# Reading a minibinder interface, swap by swap

Our target was a YtkA-like domain-containing protein: MRSAALFVTLVLLLAACKPTKAEPLDADVSITPWPPQVRPSLIAVRIPASLDVVSVKVVGDMTHAGMIPVEAEASRDEDGVWRVRDFDLNMRGDWILTVTAKDRQGKKYVKEVRFTIR

Our starting design was a 93-residue helical minibinder: EIFRGIRPFIEAAVRELRREGRRNPLMRRGLRVFQRTHRMLKRAIREGLMTEKQGEQQLRRLHQQILKQAAAGPEAIRAYLREMERKLTAFAQ

Co-folded model of the target and the binder:
Amino acid sequence: MRSAALFVTLVLLLAACKPTKAEPLDADVSITPWPPQVRPSLIAVRIPASLDVVSVKVVGDMTHAGMIPVEAEASRDEDGVWRVRDFDLNMRGDWILTVTAKDRQGKKYVKEVRFTIR
Amino acid sequence: EIFRGIRPFIEAAVRELRREGRRNPLMRRGLRVFQRTHRMLKRAIREGLMTEKQGEQQLRRLHQQILKQAAAGPEAIRAYLREMERKLTAFAQ
Repeated sequence: MRSAALFVTLVLLLAACKPTKAEPLDADVSITPWPPQVRPSLIAVRIPASLDVVSVKVVGDMTHAGMIPVEAEASRDEDGVWRVRDFDLNMRGDWILTVTAKDRQGKKYVKEVRFTIR
Repeated sequence: EIFRGIRPFIEAAVRELRREGRRNPLMRRGLRVFQRTHRMLKRAIREGLMTEKQGEQQLRRLHQQILKQAAAGPEAIRAYLREMERKLTAFAQ
């Protein structure tokens, strides 16, 4: 049921124009189980091979609650997908998941995924 | 009683942060953030927003983060505490 992927294609044309900002990450991010629950969860990040990404970090935070951000480095599996297998979604409420990828030259690409755990 | 099983940890962490805070105002501020977060987590658990086990993990992570940021320097710990204070205030509303 991971096919409920959310695509953010709106700003691809603008990303290259602002060298002082992180560029948008062209990625498909999925959370399993879905709908999201308070439990260890699988975060899967599919990134076009053309970006030559060498690291992916996932940070989960609730910007309207005094929770410690949950941070994890994703591992690239043999299928090319970057995964965190036990990401600690630990509270009901509104979440922002920030995915940061870096390429071989150290350039950063960022995607934010917003969701609610009921 | 929420967090009964980790009461020794909480008491030890408070003593440590109080000791560090005698000569370091940022560590005194760190103690206040720890205590506010402790209260917020108890409220969240009572309201069914998270489990007690998840709250315990959050308190332990907070303790370690305060020490890590303090070791990274005054600018690092100050920025960390400001962000935590903002989120604690937002949660109370």

The site lay mostly on the target's loops: the stretch from Met62 to Pro69, another from Asn90 to Arg92, and Val38. Strands contributed Asp61 and Asp88. Keep in mind that every structure and outcome here was computed, and none was measured.

## 1. Ala44 to Ile

We began in binder helix 2, swapping Ala44 to Ile. The start had no reliable pose, so alanine's contacts were unknown. As modeled, the swap appeared to impair binding, and we kept the start. The variant could not be placed either, leaving no contacts to explain why.

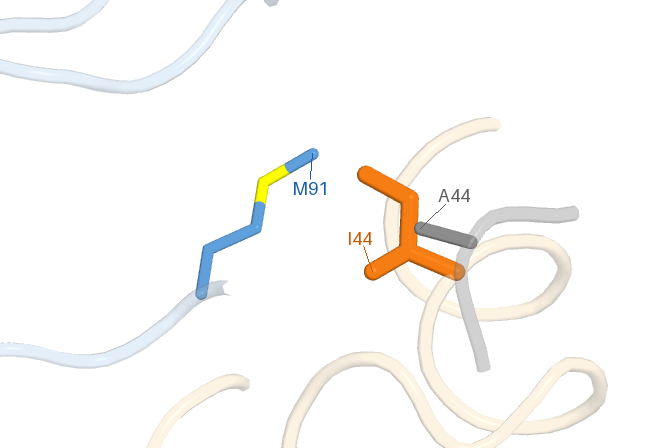
Ala44 to Ile near target Met91, with the old side chain gray, the new one orange and the target blue. Throughout, dashed lines are the polar contacts of just the one model drawn; some don't hold up in repeat predictions, and the text doesn't count them.

## 2. Gln54 to Asn

In helix 3 came Gln54 to Asn, again with no dependable contacts beforehand. Under this variant, interaction with the target was predicted to be favoured, and it became the running best. Asn54 rested against target Asn90, so perhaps the shorter amide fitted that loop more comfortably.

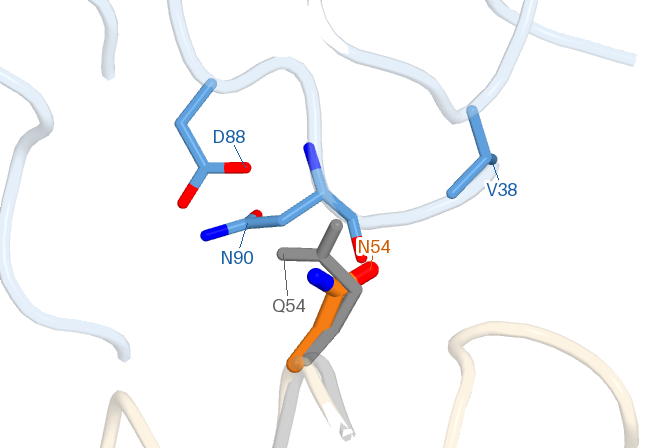
Gln54 to Asn, with target Val38, Asp88 and Asn90.

## 3. Leu49 to Ala and Phe91 to Tyr

This trial paired Leu49 to Ala with Phe91 to Tyr. Leu49, in a binder loop, touched target Met91 and shared a backbone hydrogen bond with target Arg92. Phe91, in helix 4, met target His64, Ala65 and Met91, with a backbone bond to that histidine.

Together the swaps left predicted affinity about the same, and neither was kept. Position 49 lost its packing, but the backbone bonds and aromatic contacts survived. New contacts from binder Gln58 to target Ile68 and binder Met84 to target Gly66 may have compensated.

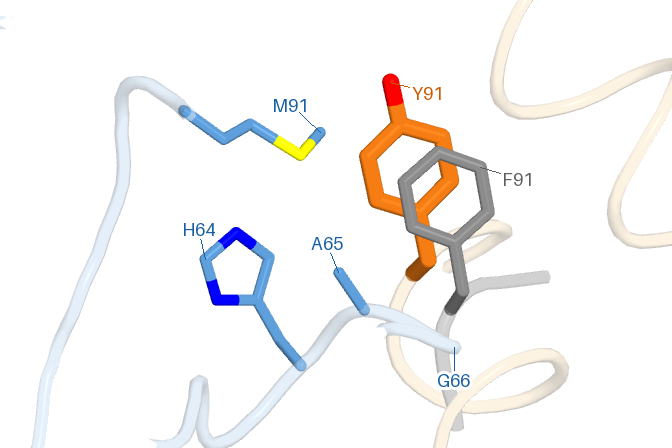
Phe91 to Tyr, with target His64, Ala65, Gly66 and Met91.

## 4. Leu49 to Glu

Leu49 to Glu changed that same neighbour of target Met91 and Arg92. Relative to the running best, it was predicted to be highly detrimental to binding, and no trustworthy pose remained. Since alanine had been tolerated, albeit in a pair, the likelier trouble was a charge beside the greasy methionine.

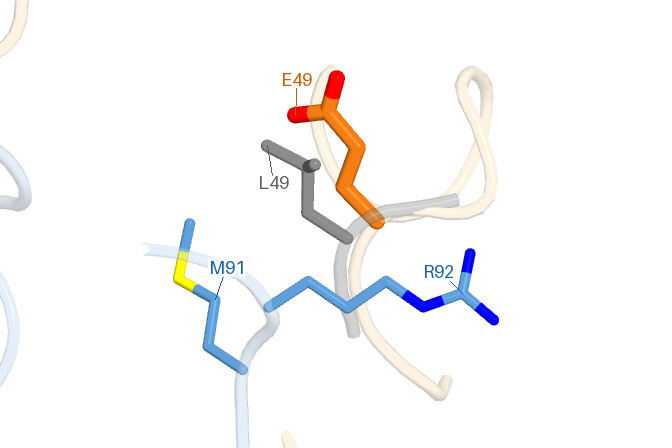
Leu49 to Glu, laid onto the earlier pose, with target Met91 and Arg92.

## 5. Gln57 to Arg and Met84 to Lys

Next were Gln57 to Arg in helix 3 and Met84 to Lys in helix 4. The glutamine had grazed target Asp88, and the methionine target Gly66, Met67 and Ile68. The modeled pair appeared to weaken binding and was dropped. Its placement was uncertain. Lysine may have suited that nonpolar patch poorly, but neither swap was tested alone.

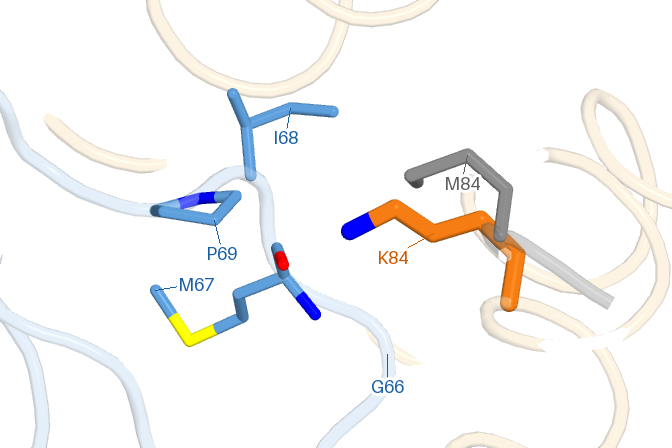
Met84 to Lys, with target Gly66 through Pro69.

## 6. Thr51 to Pro and Ala92 to Glu

Thr51 to Pro, in the binder loop, came with Ala92 to Glu, in helix 4. Neither old residue touched the target consistently. Under this variant, predicted interaction was strongly favoured, and both swaps entered the running best.

Pro51 only brushed target Val38 and Asn90, and Glu92 made no lasting contact. Binder Leu49 gained packing against target Arg92, while binder Lys87 and Phe91 lost theirs against target Gly66 and Met91, respectively. Proline may have stiffened the loop in a useful shape, though the credit belonged to the pair.

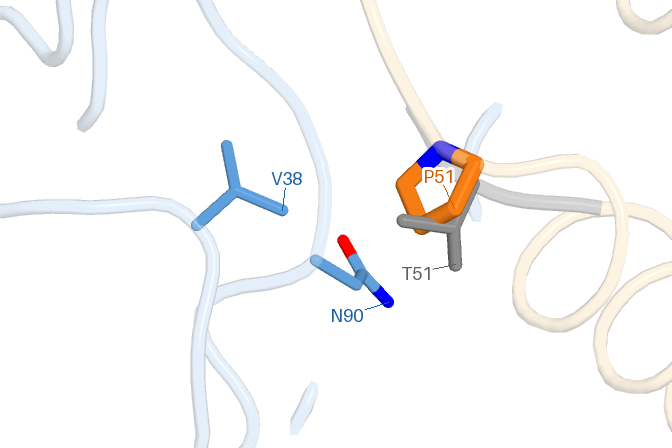
Thr51 to Pro, with target Val38 and Asn90.

## 7. Lys87 to Met

Lys87 to Met replaced a helix 4 residue that formed a salt bridge with target Asp61 and a hydrogen bond to the backbone of target Met67. The swap sharply decreased predicted affinity, leaving no reliable pose. Methionine offered similar length without the charged amine, which both interactions presumably needed.

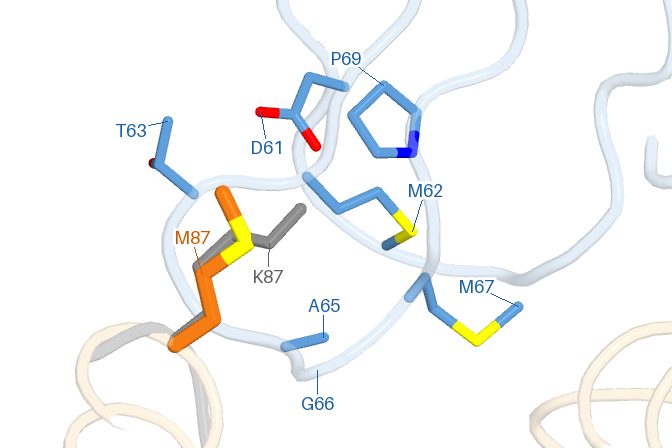
Lys87 to Met, laid onto the earlier pose, with target residues including Asp61 and Met67.

## 8. Met40 to Leu

In helix 2, Met40 to Leu altered a side chain lying against target Gly66. Relative to the running best, this was computed to be very detrimental to binding, and the binder could no longer be placed with confidence. Perhaps slender, flexible methionine reached the exposed glycine backbone where branched leucine could not.

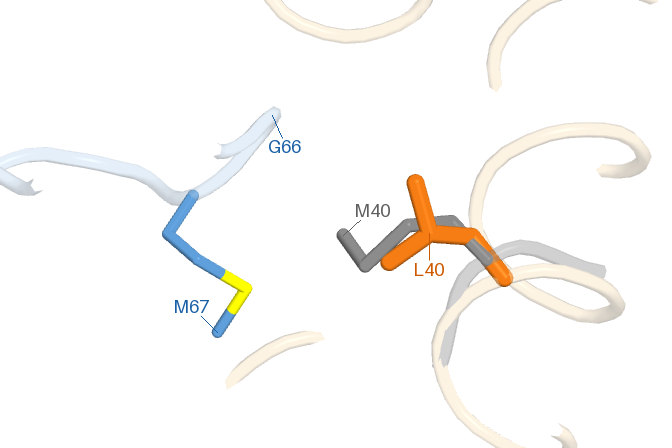
Met40 to Leu, with target Gly66 and Met67.

## 9. Lys87 to Arg and Phe91 to His

Here Lys87 to Arg accompanied Phe91 to His. The lysine had engaged target Asp61 and Met67, and the phenylalanine target Ala65. As modeled, the pair appeared to impair binding severely.

Arg87 kept the salt bridge and touched target Gly66 and Pro69, but lost the hydrogen bond to target Met67. His91 met target His64 and Ala65, bonding to the former's backbone. Among other shifts, binder Leu49 lost packing against target Arg92, and binder Leu88 against target Gly66. Keeping the charge may not have preserved the geometry, though either swap could have been responsible.

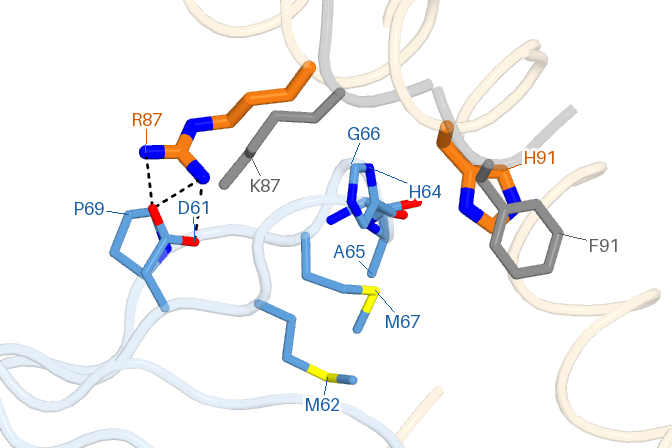
Lys87 to Arg and Phe91 to His, with target residues including Asp61, His64 and Met67.

## 10. Lys87 to Glu

Lys87 to Glu reversed the charge facing target Asp61 and the Met67 backbone. Under this variant, predicted interaction was heavily disfavoured, with no dependable pose. Glutamate probably repelled the aspartate, and it could not donate lysine's hydrogen bond.

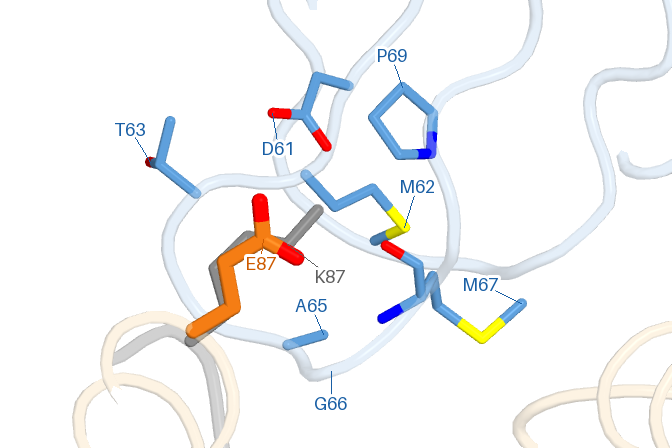
Lys87 to Glu, laid onto the earlier pose, with target residues including Asp61 and Met67.

## 11. Met40 to His and Arg61 to Trp

Then came Met40 to His, at the contact with target Gly66, and Arg61 to Trp, where helix 3 skimmed target Ile68. These swaps greatly decreased computed affinity and left the pose unresolved. Histidine may have fitted methionine's space poorly, or tryptophan may have crowded the interface.

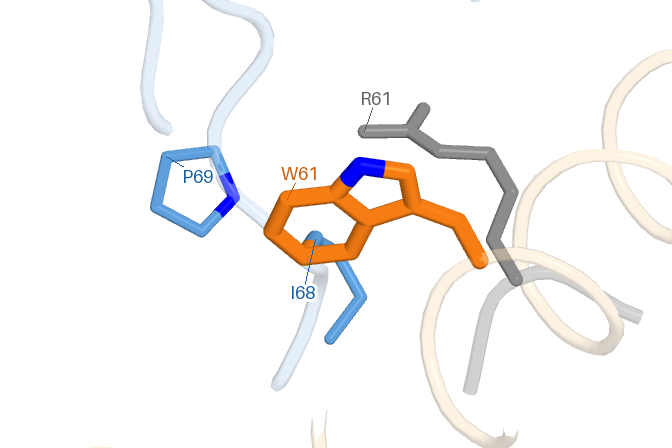
Arg61 to Trp, with target Ile68 and Pro69.

## 12. Ala44 to Val

Ala44 to Val enlarged a residue that now sat against target Met91. Relative to the running best, it was expected to be strongly detrimental to binding. Valine kept that contact, and binder Met40 and Pro51 gained packing, but binder Leu49 stopped packing against target Arg92. Taken with isoleucine earlier, this suggested too little room for a branched side chain.

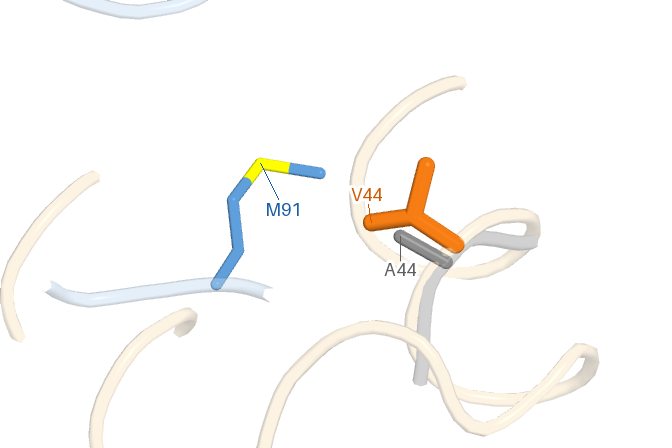
Ala44 to Val, with target Met91.

## 13. Leu49 to Val and Lys87 to Arg

Leu49 to Val and Lys87 to Arg involved two patches: target Met91 and Arg92 for the leucine, target Asp61 and Met67 for the lysine. The modeled combination appeared to weaken binding greatly and gave no credible pose. Arg87 had now featured in two poor pairs, which raised suspicion without isolating it.

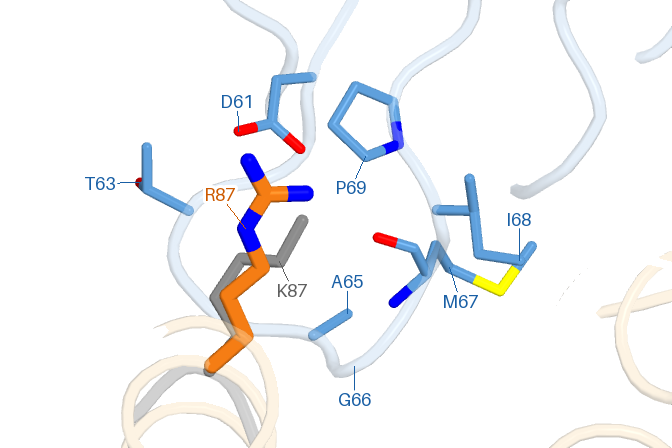
Lys87 to Arg, laid onto the earlier pose, with target residues including Asp61 and Met67.

## 14. Tyr80 to Phe

Tyr80 to Phe removed a hydroxyl from a helix 4 ring that lightly touched target Ile68. Under this variant, predicted interaction was favoured, and it became the running best. Phe80 had no persistent target contact, so the interface did not explain the gain. Better packing within the binder was one possibility.

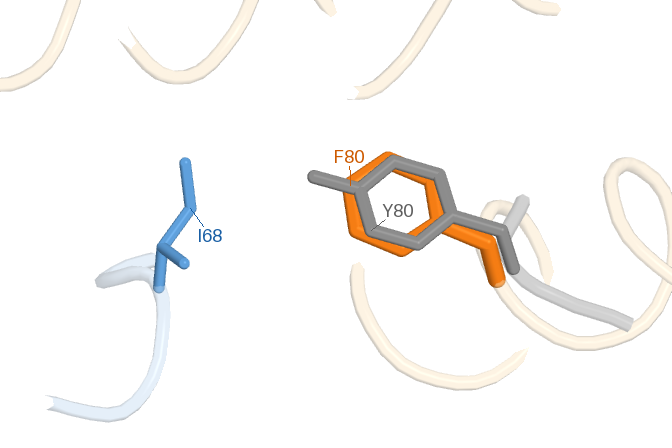
Tyr80 to Phe, with target Ile68.

## 15. Gln35 to Asp

Gln35 to Asp added charge at a helix 2 position with no regular target partner. The swap did not appreciably alter predicted affinity and was not kept. Aspartate found no partner either, probably lying too far away to matter.

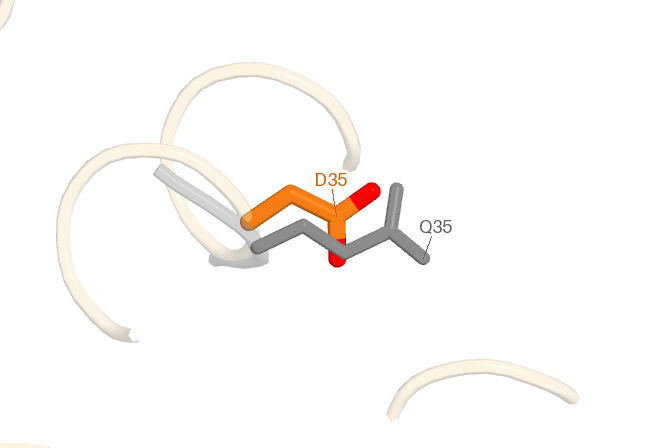
Gln35 to Asp, with no target residue near enough to draw.

## 16. Asn54 to Leu

Asn54 to Leu replaced an amide that nestled against target Asn90 and hydrogen-bonded to its backbone. Relative to the running best, it was predicted to be highly detrimental to binding. Leucine kept the packing but lost the bond. Added contacts from binder Met50 and Pro51 apparently could not make up for it.

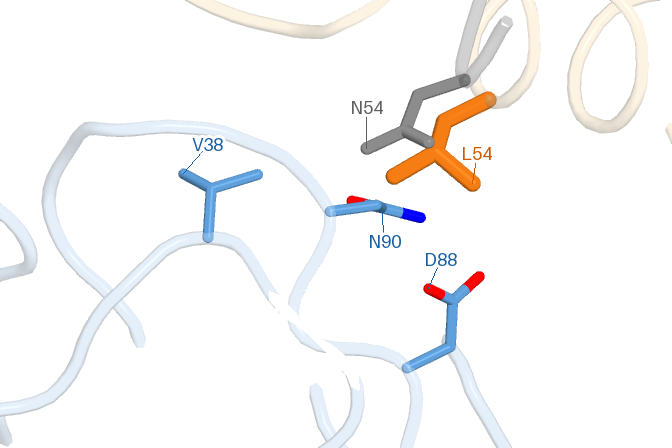
Asn54 to Leu, with target Val38, Asp88 and Asn90.

## 17. Arg61 to Lys

Arg61 to Lys kept a positive charge where the binder grazed target Ile68. As modeled, it appeared to leave binding essentially unaffected, and arginine stayed. Lysine made the same glancing contact, suggesting little depended on arginine's particular shape.

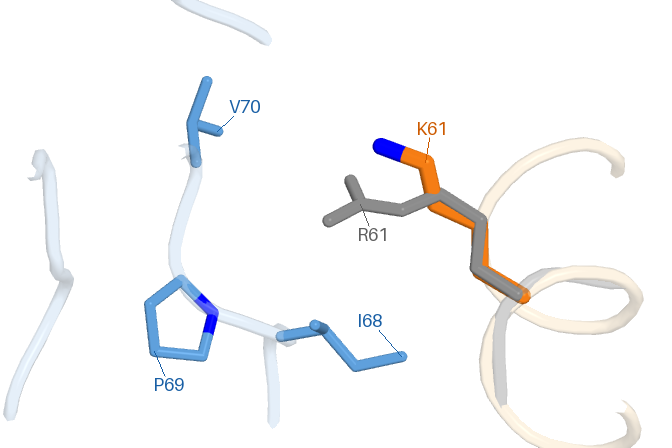
Arg61 to Lys, with target Ile68, Pro69 and Val70.

## 18. Gln65 to Thr

Gln65 to Thr shortened another helix 3 residue at the fringe of target Ile68. Under this variant, predicted interaction was about unchanged, and glutamine stayed. Threonine still just reached the isoleucine, and binder Met84 gained contact with target Met67. The position seemed peripheral.

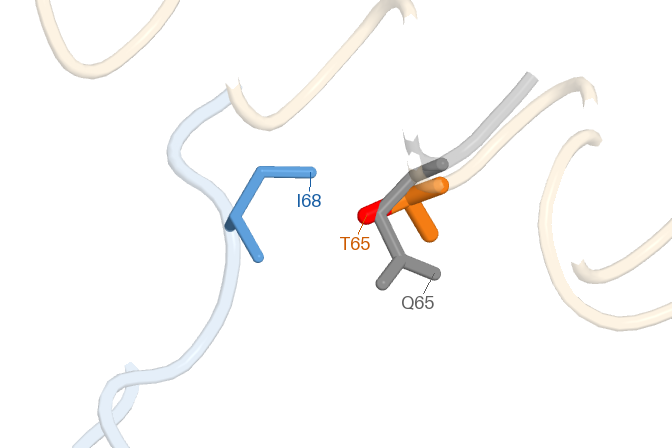
Gln65 to Thr, with target Ile68.

## What this target asked of a binder

The overall best carried Thr51 to Pro, Gln54 to Asn, Tyr80 to Phe and Ala92 to Glu. It had a confidently modeled interface and was predicted to bind far better than the start.

Here was its sequence: EIFRGIRPFIEAAVRELRREGRRNPLMRRGLRVFQRTHRMLKRAIREGLMPEKNGEQQLRRLHQQILKQAAAGPEAIRAFLREMERKLTAFEQ

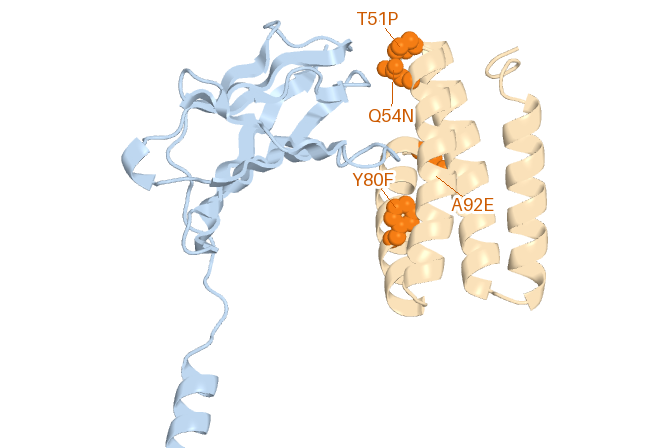
The final complex, with the target pale blue, the binder pale orange and side chains that differ from the start as orange spheres.

So what did the predictions favour? They favoured two precise polar anchors on the binder: Lys87, reaching target Asp61 and the Met67 backbone, and Asn54, bonding to the backbone of target Asn90.

Around these they favoured close nonpolar packing, with flexible Met40 against target Gly66, and small Ala44 and uncharged Leu49 by target Met91. The binder loop's backbone held target Arg92, binder Gln58, Leu62 and Met84 met target Ile68, and aromatic Phe91 covered target Ala65 and Met91. Phe80 and the pairing of Pro51 with Glu92 were also preferred, for less certain reasons.

Binder positions 35, 61 and 65 each tolerated a polar swap. But the predictions argued against branched replacements at 40 or 44, an acid at 49, losing the short amide at 54, or giving up the lysine at 87.